Client: My target is a sigma-70 family RNA polymerase sigma factor from Bacillaceae: MEDKKYNSHITFEEIVKQNERRIYYQLHKLNIRDPHQEFYQEGLVAMWNAYETYQPDKGPMATYFNYTIRNRLIDLIRKKGRNRNG

The starting antibody Fv is: VH: QVQLVQSGAEVKKPGASVKVSCKASGYTSTHPLLHWVRQAPGQGLEWMGTIMLRGGVTNYAQKFQGRVSMTRDTSTSTVYMELSSLRYEDTAVYYCARIVSRRRLDSSSPSSSFIEYWGQGTLVTVSS VL: QSVLTQPASVSGSPGQSITISCTGTSSDFGKYDSVSWYQQHPGKAPKLMIYEVSKRPSGVSSRFSGSKSGNTASLTISGLQAEDEADYYCFSYGGRGSIVFGGGTKLTVL

The two are predicted to dock like this:
């Protein structure tokens, strides 16, 4: 039962395909309305950063990607809240 | 197979803008990273910037900040590069290119990146 | 000025082997192990010849090989042929989606 994971390369495009739903899940969970995809774009940036920085000793990939995405979306919520006048 | 087809050659005056298109086809993935690279006559390759087709996220080379804008239309799988305030030295062939970035997730190996596909190039001539 | 340094030209006779060097800094090469080489004939787009230091794409002749030692990558062409006369560029990933090309080397086949 040799695990193919130990010998696999994965592209960023494949990572997005496998993990894009995490962005949509976080948008729903945080009750974010995203008509211009501003938050979705920030979610992709978070995924790109996570892809470049992930190492197996950081814990499960899913947990790392979820936290990276969520944190970036929350930061954007806070930035837009600070810019409101009313 | 993957193809990158660019718009045709253009002649512009100094101070004008040019917008070059690059239509991607044959992808089995929906999220390619596309780059713009130019080459002045008799000179080497110069990176201008990157756009992610799916989300429109961009990263521009510092030299072109303020003059370059990259956009996309996901419905037609087309990206655009617009260069404004054209000068004579902007005369070049402009290429779009698809980079592959890949890595192992089961080790501490760094990511690797290389250009897999190039568009045919678009000659932009800046002259009076 | 290119971050990656290549000789401006190299030459060789048919049947010989030649090597083109590409030298970068330790922060550029050591951070991303991702050297690739591109062949460009006049009037044409560049073509990928070597990726990930030493790997050949399908359809590229085994006469082309690549290696890297320290901060210097090398492209070697054995059994030199007239059609190998072209410009050759090395490439490295610069991080955050940025990329870096070498200045290019003109190969002349005598």
């Amino acid at each position: 039962m040799e695990d193919k994971k130990y010998n696999s390369h994965i592209t960023f495009e494949e990572i997005v395909k496998q993990n894009e739903r995490r962005i949509y899940y976080q948008l729903h969970k945080l009750n974010i309305r995203d008509p211009h995809q501003e938050f979705y774009q920030e979610g992709l940036v978070a995924m790109w950063n996570a892809y470049e920085t992930y190492q197996p000793d950081k814990g499960p990939m899913a947990t790392y990607f979820n936290y990276t995405i969520r944190n970036r979306l929350i930061d954007l919520i806070r930035k837009k809240g600070r810019n409101r006048n009313g | 197979q993957v193809q990158l087809v660019q718009s045709g050659a253009e002649v512009k005056k100094p101070g004008a803008s040019v917008k070059v298109s690059c239509k991607a086809s044959g992808y089995t993935s929906t999220h390619p990273l596309l780059h713009w690279v130019r080459q002045a006559p008799g000179q080497g390759l110069e990176w201008m910037g990157t756009i992610m087709l799916r989300g429109g996220v961009t990263n521009y080379a510092q030299k072109f900040q303020g003059r370059v804008s990259m956009t996309r239309d996901t419905s037609t799988s087309t990206v655009y590069m617009e260069l404004s305030s054209l000068r004579y030295e902007d005369t070049a062939v402009y290429y779009c290119a698809r980079i592959v970035s890949r890595r192992r997730l089961d080790s501490s190996s760094p990511s690797s990146s290389f250009i897999e596909y190039w568009g045919q190039g678009t000659l932009v001539t800046v002259s009076s | 000025q290119s971050v990656l340094t290549q000789p401006a030209s190299v030459s060789g006779s048919p049947g010989q082997s030649i090597t083109i060097s590409c030298t970068g800094t330790s922060s550029d090469f050591g951070k991303y192990d991702s050297v690739s080489w591109y062949q460009q004939h006049p009037g044409k787009a560049p073509k990928l010849m070597i990726y990930e230091v030493s790997k050949r794409p399908s359809g590229v002749s085994s006469r082309f090989s690549g290696s890297k030692s320290g901060n210097t990558a090398s492209l070697t062409i054995s059994g030199l042929q007239a059609e190998d006369e072209a410009d050759y560029y090395c490439f490295s990933y610069g991080g955050r989606g940025s990329i870096v090309f070498g200045g290019g080397t003109k190969l002349t086949v005598l």

How does it sit?

Consultant: All structures and binding effects here are computed, not measured. Numbering runs sequentially along each chain. CDR-H3 pairs its backbone with the target's, VH S101 with target F12 and VH R103 with target I10. VH L33, M52 and V57 cover a hydrophobic patch formed by target F12, L44, V45 and W48. VH R54 makes a salt bridge with target E20, and VL Y93 hydrogen-bonds to target E52.

Client: Trial 1 changes VH R to Y at position 54, VH D to S at 106 and VL R to A at 96. Does the variant lose affinity?

Consultant: Yes, predicted affinity is lost, so the starting design remains the parent. Tyrosine cannot keep the salt bridge to target E20, which may contribute, but the variant has no reliable pose and the mutations are not separated.

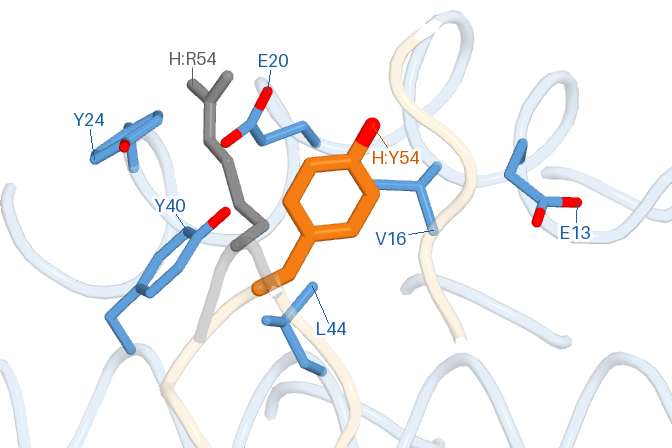
VH R to Y at position 54, overlaid on the parent's pose near target E20 and Y40, with the old side chain gray, the new orange and target residues blue. In every panel, a dashed line is a polar contact in that particular model; some don't hold up in repeat predictions, and the text doesn't count them.

Client: Following VH P to A at position 32, how does trial 2 compare with the parent?

Consultant: It is predicted to bind better and becomes the parent. Either residue only grazes target E13, but neighboring VH H31 now lies against target K17 and hydrogen-bonds to E20. Removing proline's constraint probably lets the loop settle.

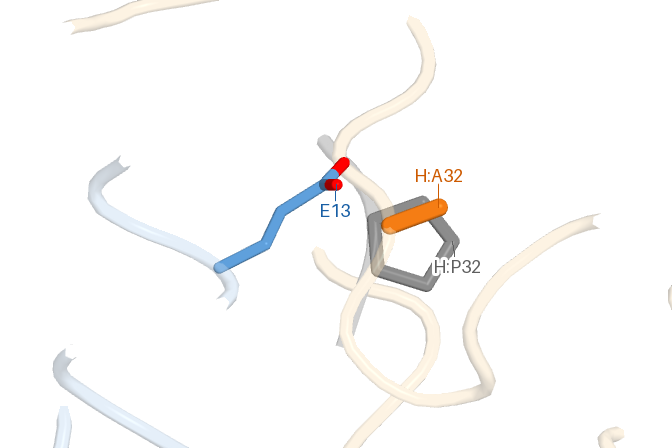
VH P to A at position 32, beside target E13.

Client: With VH R to K at position 54 in trial 3, is binding tightened or loosened?

Consultant: Seemingly neither in the prediction, so the parent stays. Lysine keeps the salt bridge to target E20 and trades a hydrogen bond with Y40 for packing. Either positive side chain appears to serve.

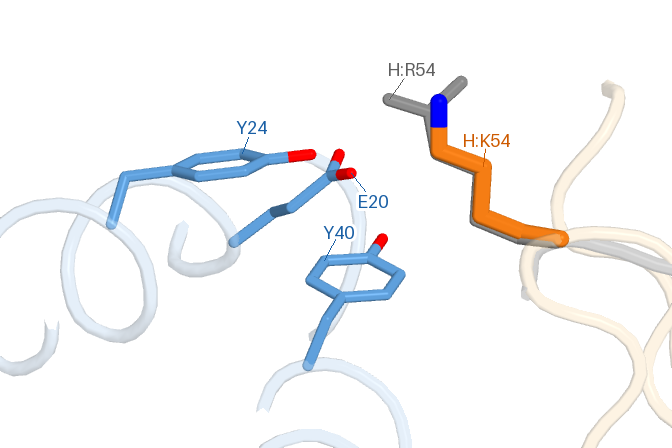
VH R to K at position 54, near target E20 and Y40.

Client: Trial 4 changes VH H to Y at position 31, R to K at 54 and S to A at 113. Is affinity lost?

Consultant: No, it gains predicted affinity, and all three carry forward. Like histidine, VH Y31 rests on target E13, V16 and K17 and hydrogen-bonds to E20. VH K54 keeps the salt bridge, A113 makes no stable contact, and D106 newly meets target N7. Such similar contacts leave the gain's source unclear.

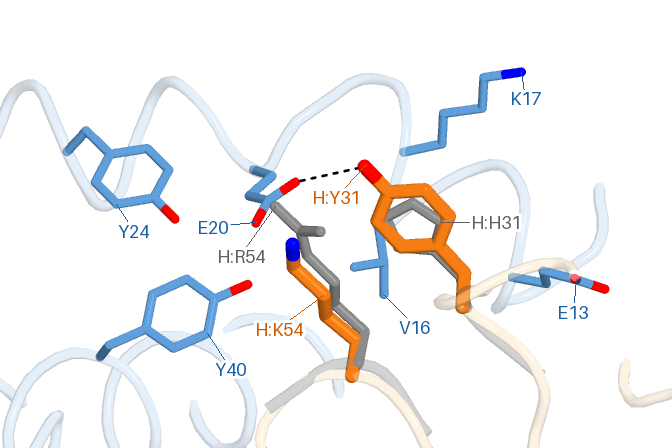
VH H to Y at position 31 and R to K at 54, near target K17, E20 and Y40.

Client: After VH S to P at position 111 and VL G to L at 94, how does trial 5 compare?

Consultant: It binds better in the model and is the new parent. Proline packs against target Y51 and E52, which serine only brushed, while VL 94 has no lasting contact either way. VH V57 also reaches target W48. Proline may add a snug surface and stiffen the loop, though either mutation could be responsible.

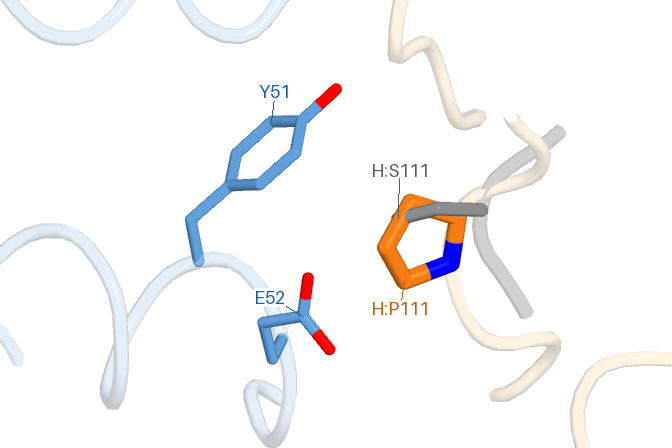
VH S to P at position 111, beside target Y51 and E52.

Client: Trial 6 has VH R to E at position 103, VH P to S at 111 and VL G to Q at 95. Tighter or looser?

Consultant: Much looser, by the prediction, and no dependable pose emerges. In the parent, VH R103 lies against target Y51 and Y54 and hydrogen-bonds to their backbone. Glutamate's side chain cannot donate those bonds and may repel target E52, but the other mutations could share the blame.

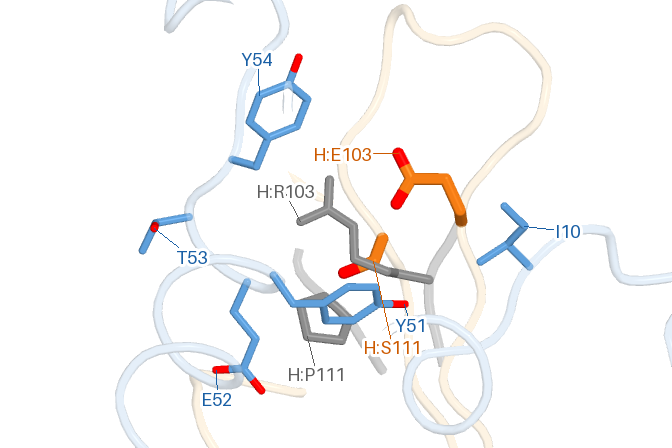
VH R to E at position 103 and P to S at 111, near target Y51, E52 and Y54.

Client: Does trial 7, VH Y to L at position 31, lose affinity?

Consultant: Yes, computed affinity falls. Leucine keeps target E13 and V16 but gives up K17 and E20. Elsewhere, VH V57 leaves target W48 and VL Y32 loses its bond to target E52. Leucine may unsettle the wider fit, so the local losses need not be the cause.

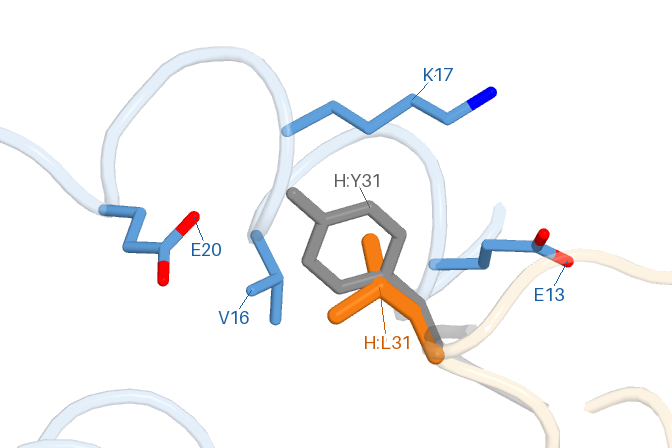
VH Y to L at position 31, near target E13, V16, K17 and E20.

Client: Following VH A to I at position 32, D to S at 106 and P to S at 111, how does trial 8 compare?

Consultant: It is expected to bind worse than the parent. VH 32 and 106 stay marginal contacts. VH S111 replaces proline's packing with a hydrogen bond to target E52, and VH M52 loses target W48. Reduced packing is a plausible cause, though no mutation is isolated.

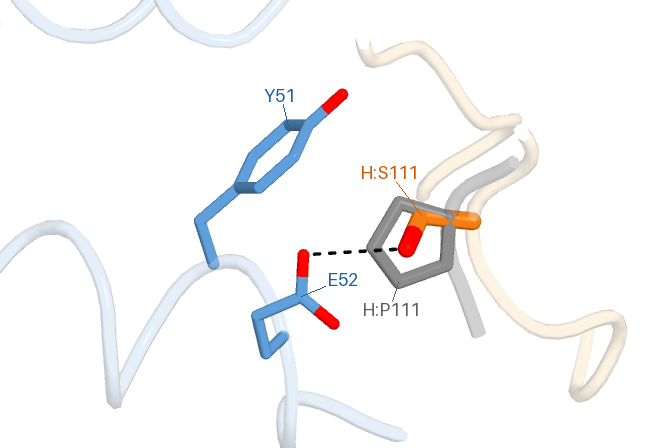
VH P to S at position 111, beside target Y51 and E52.

Client: Trial 9 makes VH S to G at position 29, VH P to L at 110 and VL Y to S at 93. Does binding tighten or loosen?

Consultant: It loosens, by the look of the model. Both VH positions are peripheral, whereas VL Y93 packs against target E52 and hydrogen-bonds to it. The shorter serine does neither, making it the likeliest contributor.

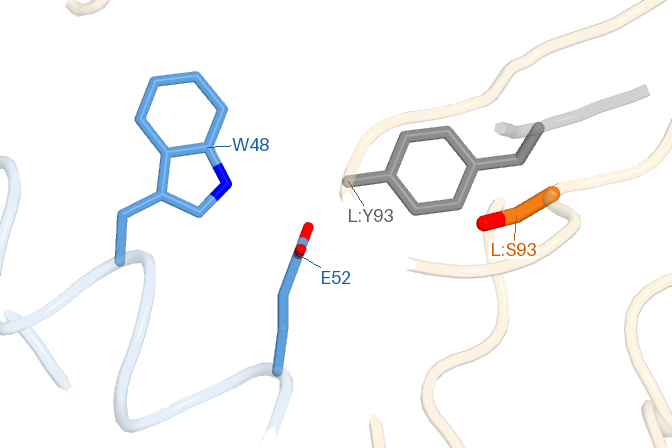
VL Y to S at position 93, near target W48 and E52.

Client: Trial 10 changes VH R to K at position 98, R to S at 102 and R to Y at 103. Does affinity drop?

Consultant: Yes, predicted affinity drops sharply. VH K98 retains a salt bridge to target E13, and VH Y103 keeps the backbone pairing but loses a bond to target Y51's backbone. VH S102 gives up arginine's packing on target H9 and T11. Those losses, with less positive charge near an acidic surface, may add up.

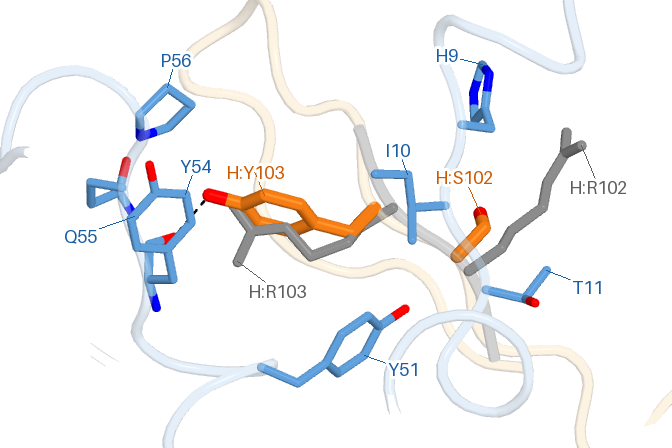
VH R to Y at position 103 and R to S at 102, near target H9, T11 and Y51.

Client: After VH D to R at position 106, VH S to E at 107 and VL Y to W at 93, how does trial 11 compare?

Consultant: Its modelled binding is far worse. The VH pair stays at the fringe. VL W93 touches target W48 and E52 without tyrosine's hydrogen bond, while VH L33 and M52 lose target W48. The larger ring may crowd that patch, although the charge changes could also matter.

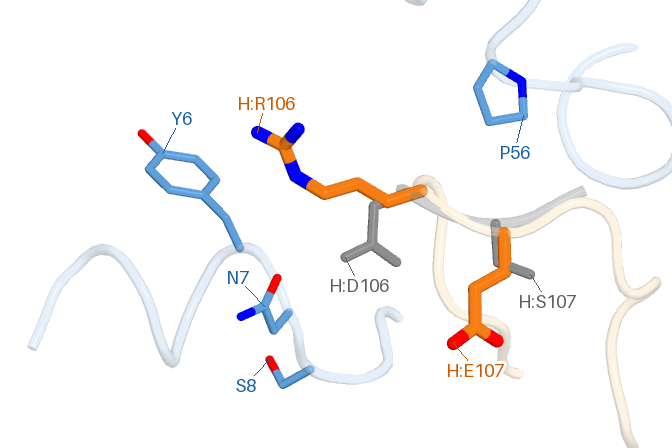
VH D to R at position 106 and S to E at 107, near target Y6, N7 and P56.

Client: With VH S to D at position 101 in trial 12, is binding tightened or loosened?

Consultant: Apparently neither, as computed, so the parent stands. The backbone bonds persist, and aspartate adds packing on target F12 and Y51 and a hydrogen bond to Y51. Its charge sits close to target E52, which may cancel the benefit.

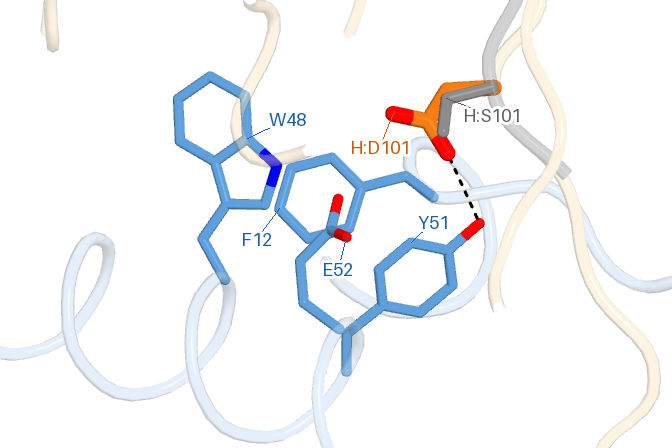
VH S to D at position 101, near target F12, Y51 and E52.

Client: Does trial 13, VH R to Q at position 104, lose affinity?

Consultant: Yes, a loss is predicted. Glutamine still rests on target H9, but its hydrogen bond goes to the backbone of S8 instead of the side chain, and VH L105 loses target I15. Arginine's reach or charge may help seat this stretch.

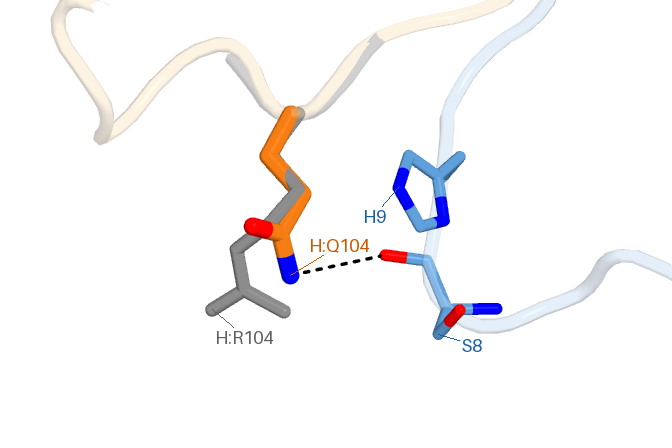
VH R to Q at position 104, beside target S8 and H9.

Client: Following VH Y to G at position 31, how does trial 14 compare?

Consultant: It is predicted to bind comparably, and the parent is kept. Glycine merely skims target E13, shedding tyrosine's packing and hydrogen bond, while VH K54 gains packing on target E20. Tyrosine's contacts therefore seem dispensable, and the contacts do not clearly explain why glycine fares better than leucine.

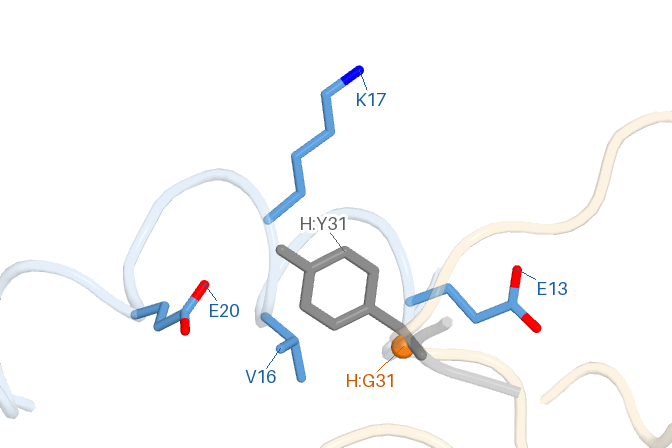
VH Y to G at position 31, near target E13, V16, K17 and E20.

Client: Trial 15 has VH L to A at position 33, VH R to Y at 102 and VL Y to H at 93. Tighter or looser?

Consultant: Seemingly neither in the model, leaving the parent unchanged. VH A33 loses target F12 and W48, while VH Y102 preserves packing on target H9 and T11. VL H93 trades target E52 for W48, perhaps offsetting the VH contacts lost there.

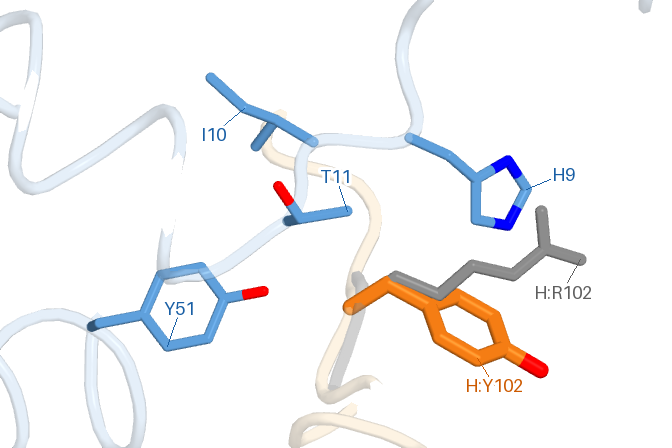
VH R to Y at position 102, near target H9 and T11.

Client: Which design is best overall?

Consultant: The one from trial 5: VH: QVQLVQSGAEVKKPGASVKVSCKASGYTSTYALLHWVRQAPGQGLEWMGTIMLKGGVTNYAQKFQGRVSMTRDTSTSTVYMELSSLRYEDTAVYYCARIVSRRRLDSSSPPSAFIEYWGQGTLVTVSS VL: QSVLTQPASVSGSPGQSITISCTGTSSDFGKYDSVSWYQQHPGKAPKLMIYEVSKRPSGVSSRFSGSKSGNTASLTISGLQAEDEADYYCFSYLGRGSIVFGGGTKLTVL

It carries VH Y31, A32, K54, P111 and A113, plus VL L94. Its predicted binding is far better than the start's, with moderate confidence in the interface.

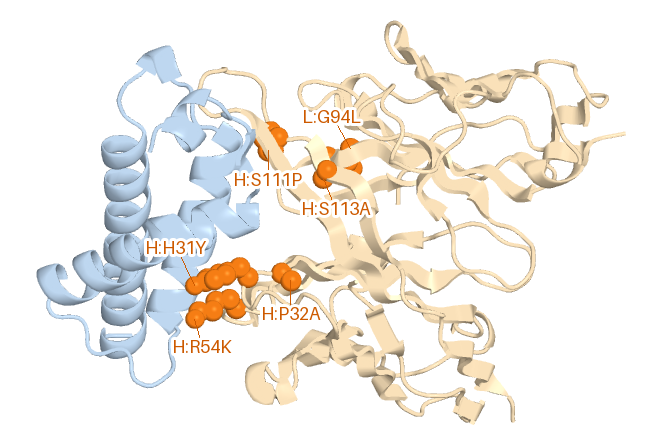
The final complex, with the target pale blue, the binder pale orange and side chains changed from the start as orange spheres.

Client: What does this target want from a binder?

Consultant: The predictions favor CDR-H3 backbone pairing with target I10 and F12, supported by a large side chain at VH 102 and arginines at VH 103 and 104. They favor hydrophobic VH M52 and V57 over the target's W48 patch, and positive residues at VH 54 and 98 facing target E20 and E13. Alanine is preferred to proline at VH 32. VH P111 and VL Y93 appear to suit target E52, though that evidence comes from combined mutations.

They argue against leucine at VH 31, where tyrosine or glycine serves, and glutamine at VH 104. Less certainly, they disfavor glutamate or tyrosine at VH 103, serine or tryptophan at VL 93, and losing the charge at VH 54.